Interviewer: The target is a DUF1905 domain-containing protein from Alphaproteobacteria: MSSDIPPLAHIRFTGTVIEWRGPAPFFFIAVPSDLVETVRRAARLASYGWGVVPVQASVNDTAFTTSLFPKDGGYLLPLKVVVRKNAGIALGDTVTVDIQVAGKDGM

The starting nanobody, numbered sequentially along its chain, is: EVQLVESGGGVVQPGRSLRLSCAASGFTDDIYIMHWVRQAPGKGLEWIGNIIGGISTAYNPSLKSLVTISRDDSTNTLYLQMNSLRAEDTAIYYCARHHLGGPSSIRRLDSWGKGTLVTVSS

Co-folded model of the target and the binder:
């Protein structure tokens, strides 16, 4: 096993796949309001000052890397097309979500 | 392949406003992060701000009252509006793309434009 640094935060929750329609439809899972400050604190500790938070995530046991991004005082977990296809998830589905905020540069 | 082309730079008098453009093409992903970054003569790179898929923006706290980042979805063009320009705003201005999950470091942005020069001079 390679050397692993513990995550600055590790959250687990169930969430619903939602849509935001910009130039194309985008799909997300919102971080529950009671977990938002945990993410924000971890982002401050890692000096992630650009508004986005790099994470290791899984939805229904499909793992992927991405960035959480801020919206309306909370965070959204984006779901790229490949993730949705691999996990077999669609708009309105309830899924199990695991999110780990890594230290600076994900190392 | 992603291509980024900045435009709208030039010589401008102090106190005036200027809008820079970044034409983006070659994107194959449905969600991306675009940044504006500048480099003044003899200085390092300074992050100005970003826009995430047209959804949210974030700004360098020292600049946020002076700049606005926006996007035209129909043309896939990113804009930087700068107001009340000062001589210290003289710099080459770049737009750059940032992949999701990538590190939050200017040096790690994966696609850059050539830059457009803004000179603030009377």
């Amino acid at each position: 096993m390679s050397s692993d640094i513990p995550p600055l935060a590790h959250i687990r929750f169930t969430g619903t796949v939602i849509e935001w329609r910009g130039p194309a439809p985008f799909f997300f899972i919102a971080v529950p309001s009671d977990l938002v400050e945990t993410v924000r604190r971890a982002a401050r500790l890692a000096s992630y000052g650009w508004g986005v938070v790099p994470v290791q995530a899984s939805v229904n046991d499909t793992a992927f890397t991405t960035s959480l991004f801020p919206k309306d005082g909370g965070y959204l977990l984006p779901l790229k097309v490949v993730v949705r296809k691999n996990a077999g998830i669609a708009l309105g589905d309830t899924v199990t979500v695991d999110i780990q905020v890594a230290g600076k540069d994900g190392m | 392949e992603v291509q980024l082309v900045e435009s709208g730079g030039g010589v401008v008098q102090p106190g005036r406003s200027l809008r820079l453009s970044c034409a983006a093409s070659g994107f194959t992903d449905d969600i991306y992060i675009m940044h504006w970054v500048r480099q003044a003569p003899g200085k390092g790179l300074e992050w100005i701000g970003n826009i995430i898929g047209g959804i949210s923006t974030a700004y360098n706290p020292s600049l946020k009252s002076l700049v606005t980042i926006s996007r035209d979805d129909s043309t896939n063009t990113l804009y930087l509006q700068m107001n009340s320009l000062r001589a210290e705003d003289t710099a080459i201005y770049y737009c750059a793309r940032h992949h999701l999950g990538g590190p939050s470091s200017i040096r790690r942005l994966d696609s850059w434009g050539k830059g457009t020069l803004v000179t603030v001079s009377s």

Designer: All structures and binding outcomes here are predictions from modelled interfaces, not measurements.

Interviewer: The first variant combines Asp29Tyr, Ile52Ala, Gly53Val and Leu100Glu. In CDR1, Asp29 forms a salt bridge with target Lys80. In CDR2, Ile52 rests on target Val52 and Phe69, and Gly53 grazes target Trp20 and Phe26. In CDR3, Leu100 meets target Pro78 and Lys80. What happens?

Designer: Predicted binding is much weaker, with no reliable pose. Losing a salt bridge and two hydrophobic side chains may be responsible, but the effects cannot be separated.

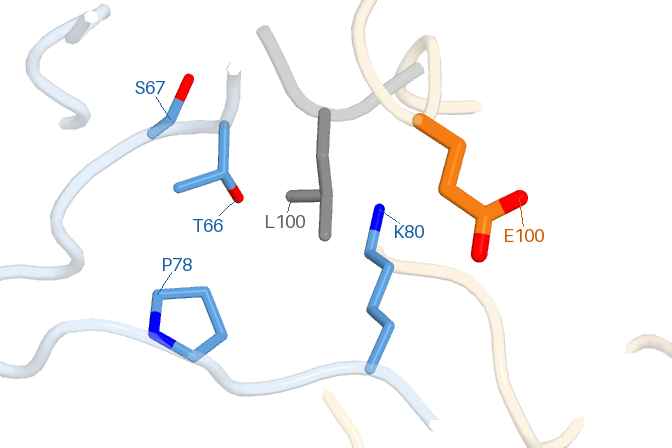
Leu100Glu near target Pro78 and Lys80, with the old side chain gray, the new one orange and target residues blue. Here and below, any dashes link polar atoms that lie close in one sampled model; some don't hold up in repeat predictions, and the text doesn't count them.

Interviewer: What about Asp29Trp, Ile52Met and Leu100Gly at those same contacts, plus Gly101Leu, where the backbone hydrogen-bonds to target Ser67?

Designer: Predicted affinity is lower, and the placement is uncertain. Glycine at 100 offers no side chain for packing, which may contribute.

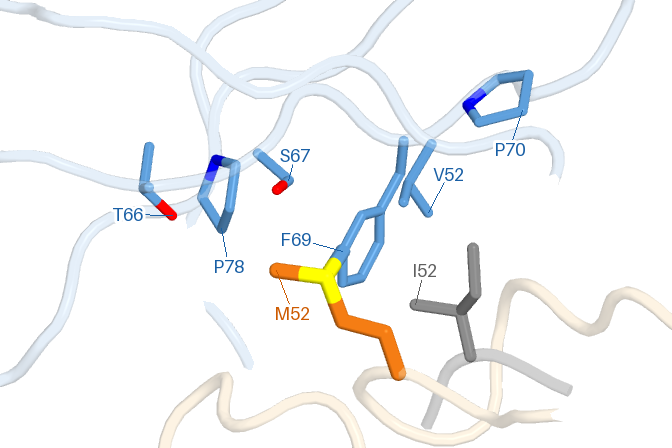
Ile52Met near target Val52, Phe69 and Pro70.

Interviewer: Next come Asp30Leu, Asn50Pro, Gly102Val and Ser105Gly. Asp30 touches target Phe26 and pairs with target Arg84, while Asn50 hydrogen-bonds to the backbone of target Trp50. Gly102 and Ser105 skim target Pro54 and Trp50, respectively.

Designer: Predicted binding is greatly reduced, and no dependable pose emerges. Leucine cannot keep the salt bridge, nor proline donate the hydrogen bond, so lost polar contacts are a plausible cause.

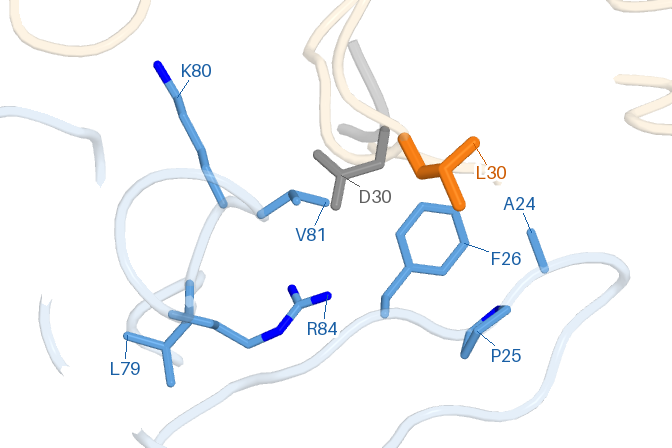
Asp30Leu near target Phe26, Val81 and Arg84.

Interviewer: And Gly53Leu, Ala58Tyr, Ser104Pro and Ser105Thr? Ser104 lies against target Tyr48. The others make only glancing contacts, Ala58 with target Trp50 and Gly51.

Designer: Predicted affinity increases, making this the incumbent, the design later mutations build on. Leu53 reaches target Trp20, Phe69 and Lys71; Tyr58 covers target Trp50 and Gly51; Pro104 meets target Tyr48, Trp50 and Pro54. Thr105 stays peripheral. Burying more aromatic surface probably outweighs contacts lost by binder Ile55 and Ser56, though no single mutation can take the credit.

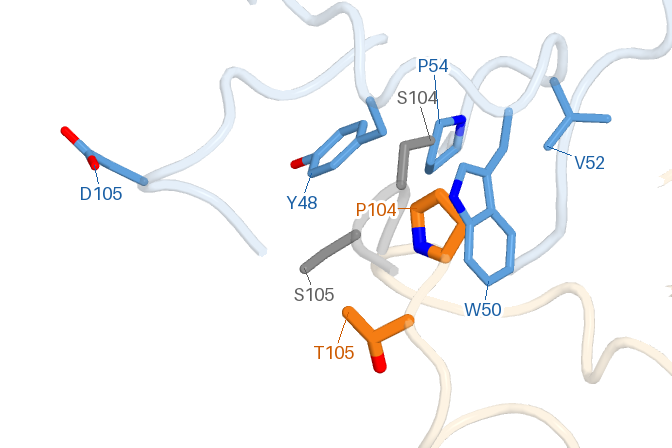
Ser104Pro and Ser105Thr near target Tyr48, Trp50 and Pro54.

Interviewer: How do Leu100Asn and Leu109Gln fare? Leu100 now sits on target Phe69 and Pro78, and Leu109 on target Trp50.

Designer: They give much lower predicted affinity, without a trustworthy pose. Polar amides are probably poor substitutes for leucine against these nonpolar rings.

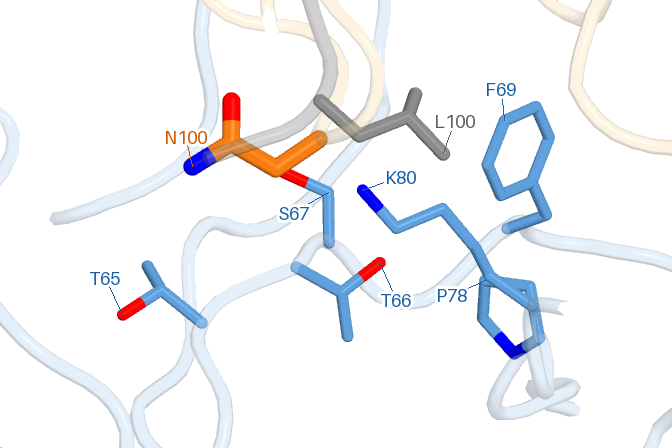
Leu100Asn near target Phe69 and Pro78.

Interviewer: Consider Asp30Phe, Asn50Met, His98Val and Pro103Phe. Asp30 and Asn50 hydrogen-bond to the target backbone at Val81 and Trp50, respectively. His98 contacts target Trp50, and Pro103 target Tyr48.

Designer: Predicted binding is far weaker, and the new contacts are uncertain. Phenylalanine and methionine cannot reproduce those hydrogen bonds, which may be part of the cost.

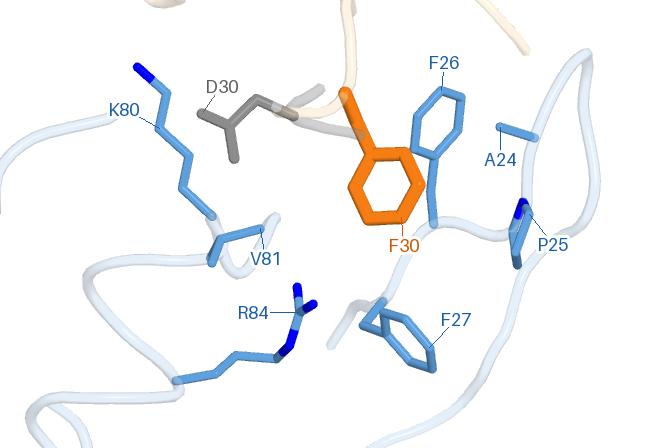
Asp30Phe, laid onto the earlier design's pose, near target Phe26 and Val81.

Interviewer: What does Ile106Leu do alone? In CDR3, Ile106 only brushes target Trp50.

Designer: Predicted binding is improved, and the mutation is kept. Leu106 settles against target Trp50, probably because branching farther from the backbone fits the ring better. Elsewhere, binder Ile31 gains target Trp20, and binder Ile52 trades target Val52 for Pro70.

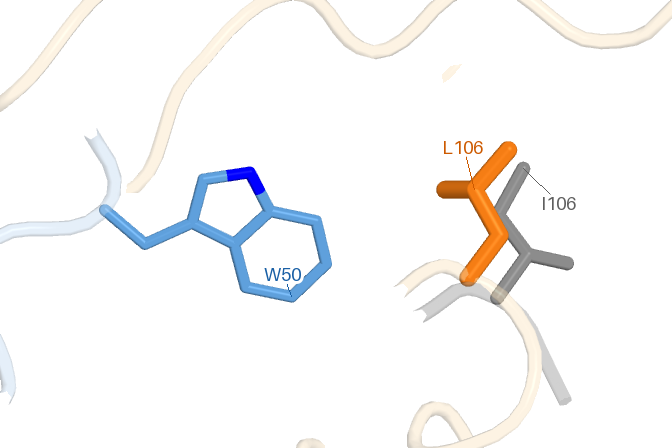
Ile106Leu beside target Trp50.

Interviewer: Then Ile31Leu with Asn50Val? Ile31 nestles among target Trp20, Phe26, Phe28 and Phe69, and Asn50 still bonds to the backbone of target Trp50.

Designer: Predicted affinity decreases sharply, leaving no convincing pose. Valine's side chain cannot make that bond, and leucine may fit the aromatic cluster differently. Either could be responsible.

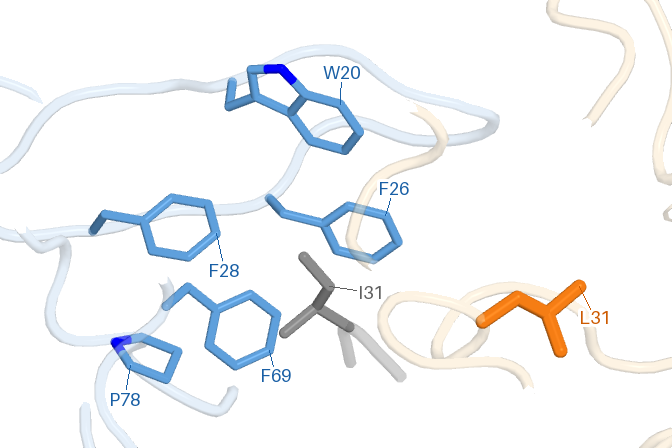
Ile31Leu, laid onto the earlier design's pose, among target Trp20, Phe26, Phe28 and Phe69.

Interviewer: What about Leu100Pro and Pro103Glu? Leu100 currently touches target Phe69 and Lys80, and Pro103 target Tyr48.

Designer: Predicted binding is stronger, so both join the incumbent. Pro100 lies against target Ser67 and Phe69, and binder Gly101 regains its backbone bond to Ser67. Glu103 keeps the Tyr48 contact, despite the like charge of target Asp105 nearby. Proline may steady the loop, but its contribution is not isolated.

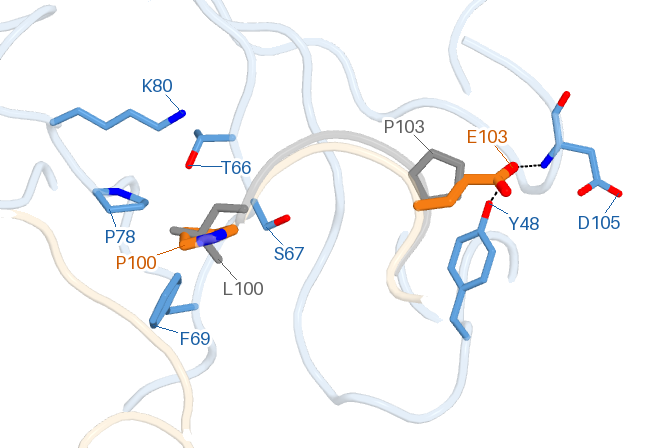
Leu100Pro and Pro103Glu near target Tyr48, Ser67, Phe69 and Asp105.

Interviewer: In CDR1, Tyr32 hardly reaches target Pro23. What follows from Tyr32Leu?

Designer: Predicted affinity is much lower. Leu32 contacts target Phe26 and Phe69, but binder Ile31 loses target Trp20. Binder Asp30 also loses its bond to target Val81, while gaining a salt bridge with target Lys80. Tyrosine may support the loop's shape despite making little contact itself.

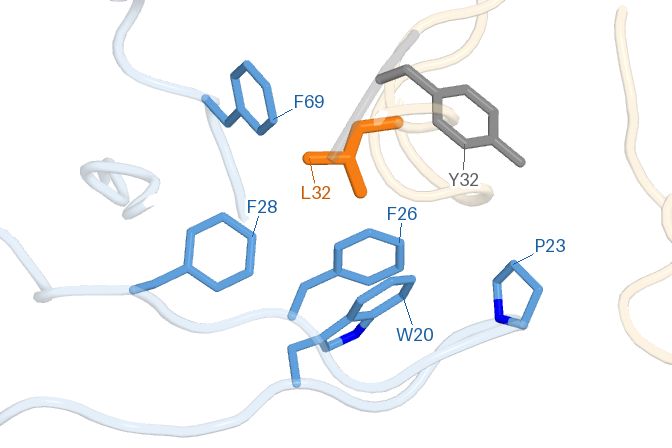
Tyr32Leu near target Pro23, Phe26 and Phe69.

Interviewer: Take Phe27Ser, Asp29Glu, Ile52Asp and Gly101Ala. Phe27 has no consistent target contact, Asp29 touches target Val81, Ile52 meets target Gly51, Phe69 and Pro70, and Gly101 bonds to target Ser67.

Designer: Predicted binding is greatly reduced, with the pose unresolved. Placing a charge at 52 against a nonpolar patch is probably costly, and removing Phe27 might disturb the nanobody's own packing.

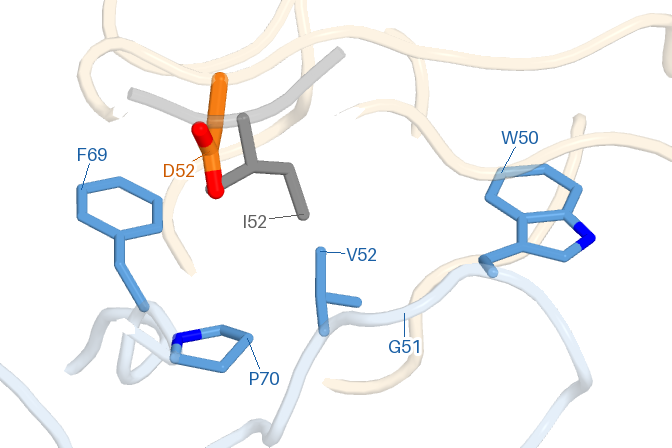
Ile52Asp near target Gly51, Phe69 and Pro70.

Interviewer: And Gly101Ser alone, at that backbone bond to target Ser67?

Designer: Predicted binding is essentially unchanged, so glycine stays. Ser101 hydrogen-bonds to target Lys80 and the backbone of target Thr65, while binder Pro100 bonds to Ser67. These bonds may only repay the cost of displacing water.

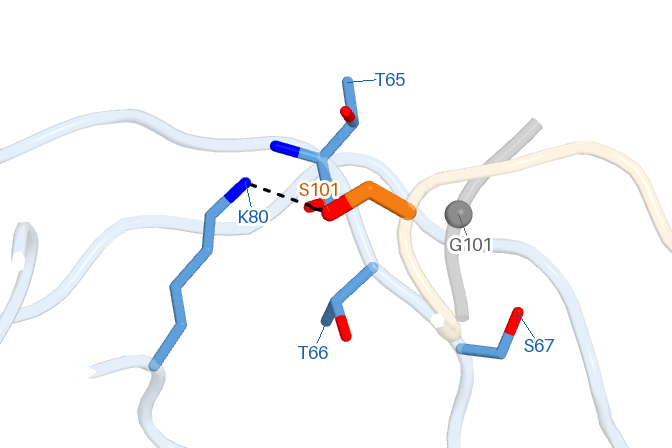
Gly101Ser near target Thr65, Ser67 and Lys80.

Interviewer: Leu53 sits against target Trp20, Phe28, Phe69 and Lys71. How does Leu53Asn compare?

Designer: It has far weaker predicted binding. Asn53 rests only on target Phe26, and binder Asp30 and Ile31 lose contacts too. Since asparagine is fairly close to leucine in shape, this patch appears to need hydrophobic character.

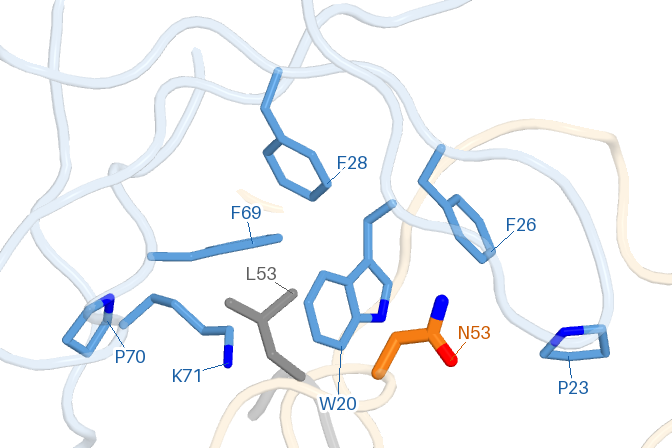
Leu53Asn near target Trp20, Phe26, Phe28 and Phe69.

Interviewer: Next are Gly54Asn, Ser56Asp, Glu103Gly and Thr105Val. Glu103 lies against target Tyr48, while Gly54, Ser56 and Thr105 graze target Trp20, Pro70 and Trp50, respectively.

Designer: Predicted affinity decreases steeply, and no pose is reliable. These mostly light contacts do not explain so large a drop.

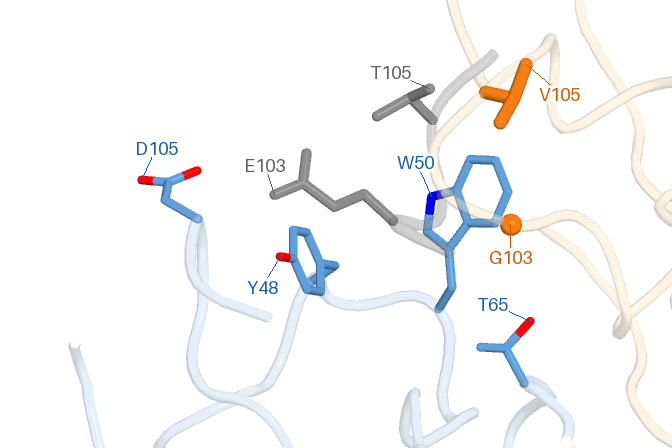
Glu103Gly and Thr105Val, laid onto the earlier design's pose, near target Tyr48 and Trp50.

Interviewer: What about Gly102Asp, where glycine just skims target Pro54?

Designer: Predicted affinity is about the same, and the incumbent stands. Asp102 finds no lasting partner, which may be why its charge is tolerated. Backbone bonding to target Ser67 shifts from binder Gly101 to Pro100.

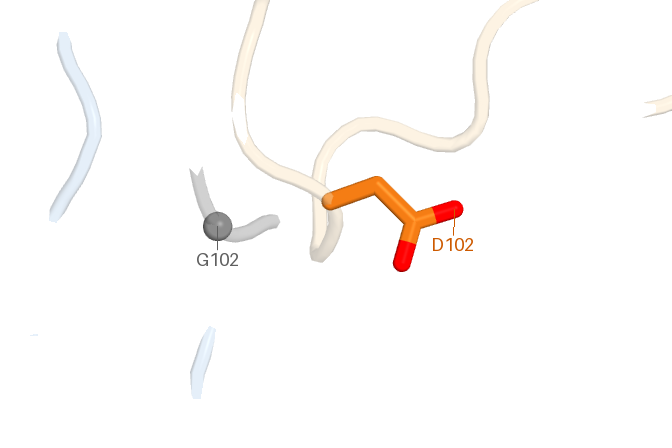
Gly102Asp, with no target residue close enough to be drawn.

Interviewer: Consider Ile31Met, His98Met, Gly101Val and Glu103Tyr. Ile31 touches the target's aromatic cluster and Pro78. The other three contact target Trp50, Ser67 and Tyr48, respectively.

Designer: Predicted binding is much weaker. Met31 keeps the phenylalanines but loses target Trp20 and Pro78. Met98 retains target Trp50, Val101 meets target Thr65, and Tyr103 adds target Pro54. Binder Pro104 loses target Tyr48, and binder Leu109 loses target Trp50, so the new packing seems not to compensate for what is disrupted.

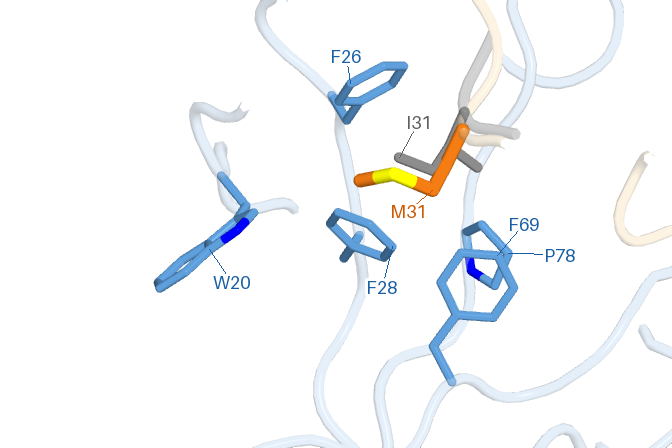
Ile31Met near target Trp20, Phe26, Phe28, Phe69 and Pro78.

Interviewer: And His99Glu with Pro100Leu? His99 has no stable target contact, while Pro100 rests on target Ser67 and Phe69.

Designer: Predicted binding is reduced. Glu99 forms a salt bridge with target Lys80, and Leu100 meets target Phe69 and Pro78, but binder Ile31, Ile52 and Leu53 all lose contacts. That fits a role for proline in seating the interface, although Glu99 could also be responsible.

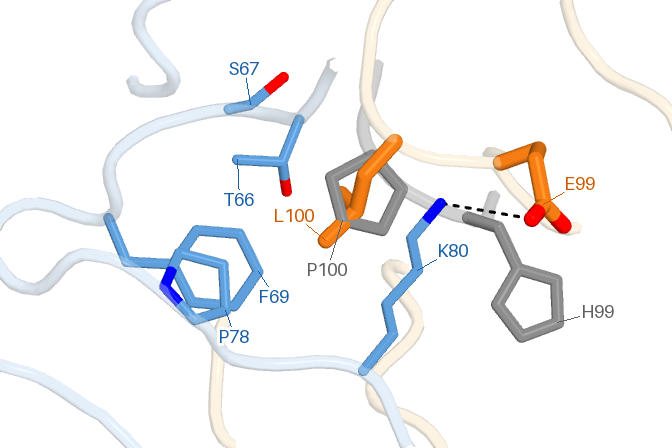
Pro100Leu and His99Glu near target Ser67, Phe69, Pro78 and Lys80.

Interviewer: Which design is best overall?

Designer: The incumbent carrying Gly53Leu, Ala58Tyr, Leu100Pro, Pro103Glu, Ser104Pro, Ser105Thr and Ile106Leu. Its predicted affinity is much higher than the starting design's, and its interface is modelled with moderate confidence. Its sequence is: EVQLVESGGGVVQPGRSLRLSCAASGFTDDIYIMHWVRQAPGKGLEWIGNIILGISTYYNPSLKSLVTISRDDSTNTLYLQMNSLRAEDTAIYYCARHHPGGEPTLRRLDSWGKGTLVTVSS

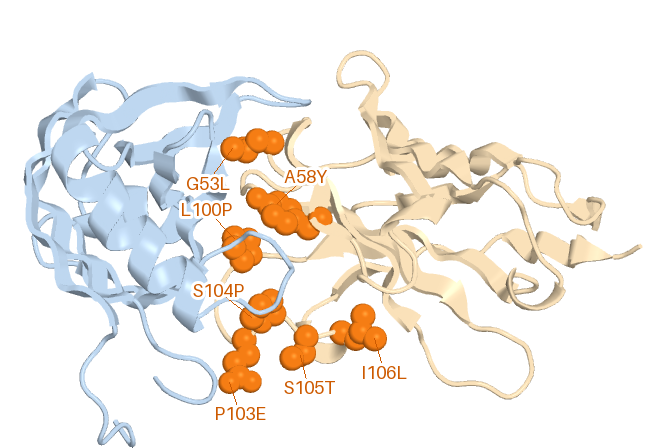
The whole final complex, with the target pale blue, the binder pale orange and side chains that differ from the start as orange spheres.

Interviewer: What does this target want from a binder?

Designer: The predictions favor well-fitted nonpolar cover over two aromatic regions. Target Trp20, Phe26, Phe28 and Phe69 take aliphatic side chains: binder Ile31, Ile52 and Leu53, with the clearest evidence for Leu53. Target Trp50 takes rings and leucines: binder Tyr58, His98, Pro104, Leu106 and Leu109, with leucine preferred to isoleucine at 106.

They also favor keeping the hydrogen bonds from binder Asp30 and Asn50 to the target backbone, and Pro100 followed by glycine or serine beside target Ser67, though much of that evidence comes from combined mutations.

They argue against polar replacements at the hydrophobic contacts, and against exchanging binder Tyr32 for leucine. An added hydrogen bond or salt bridge does not by itself mean higher predicted affinity, especially when packing against the target's aromatic residues is lost along the way.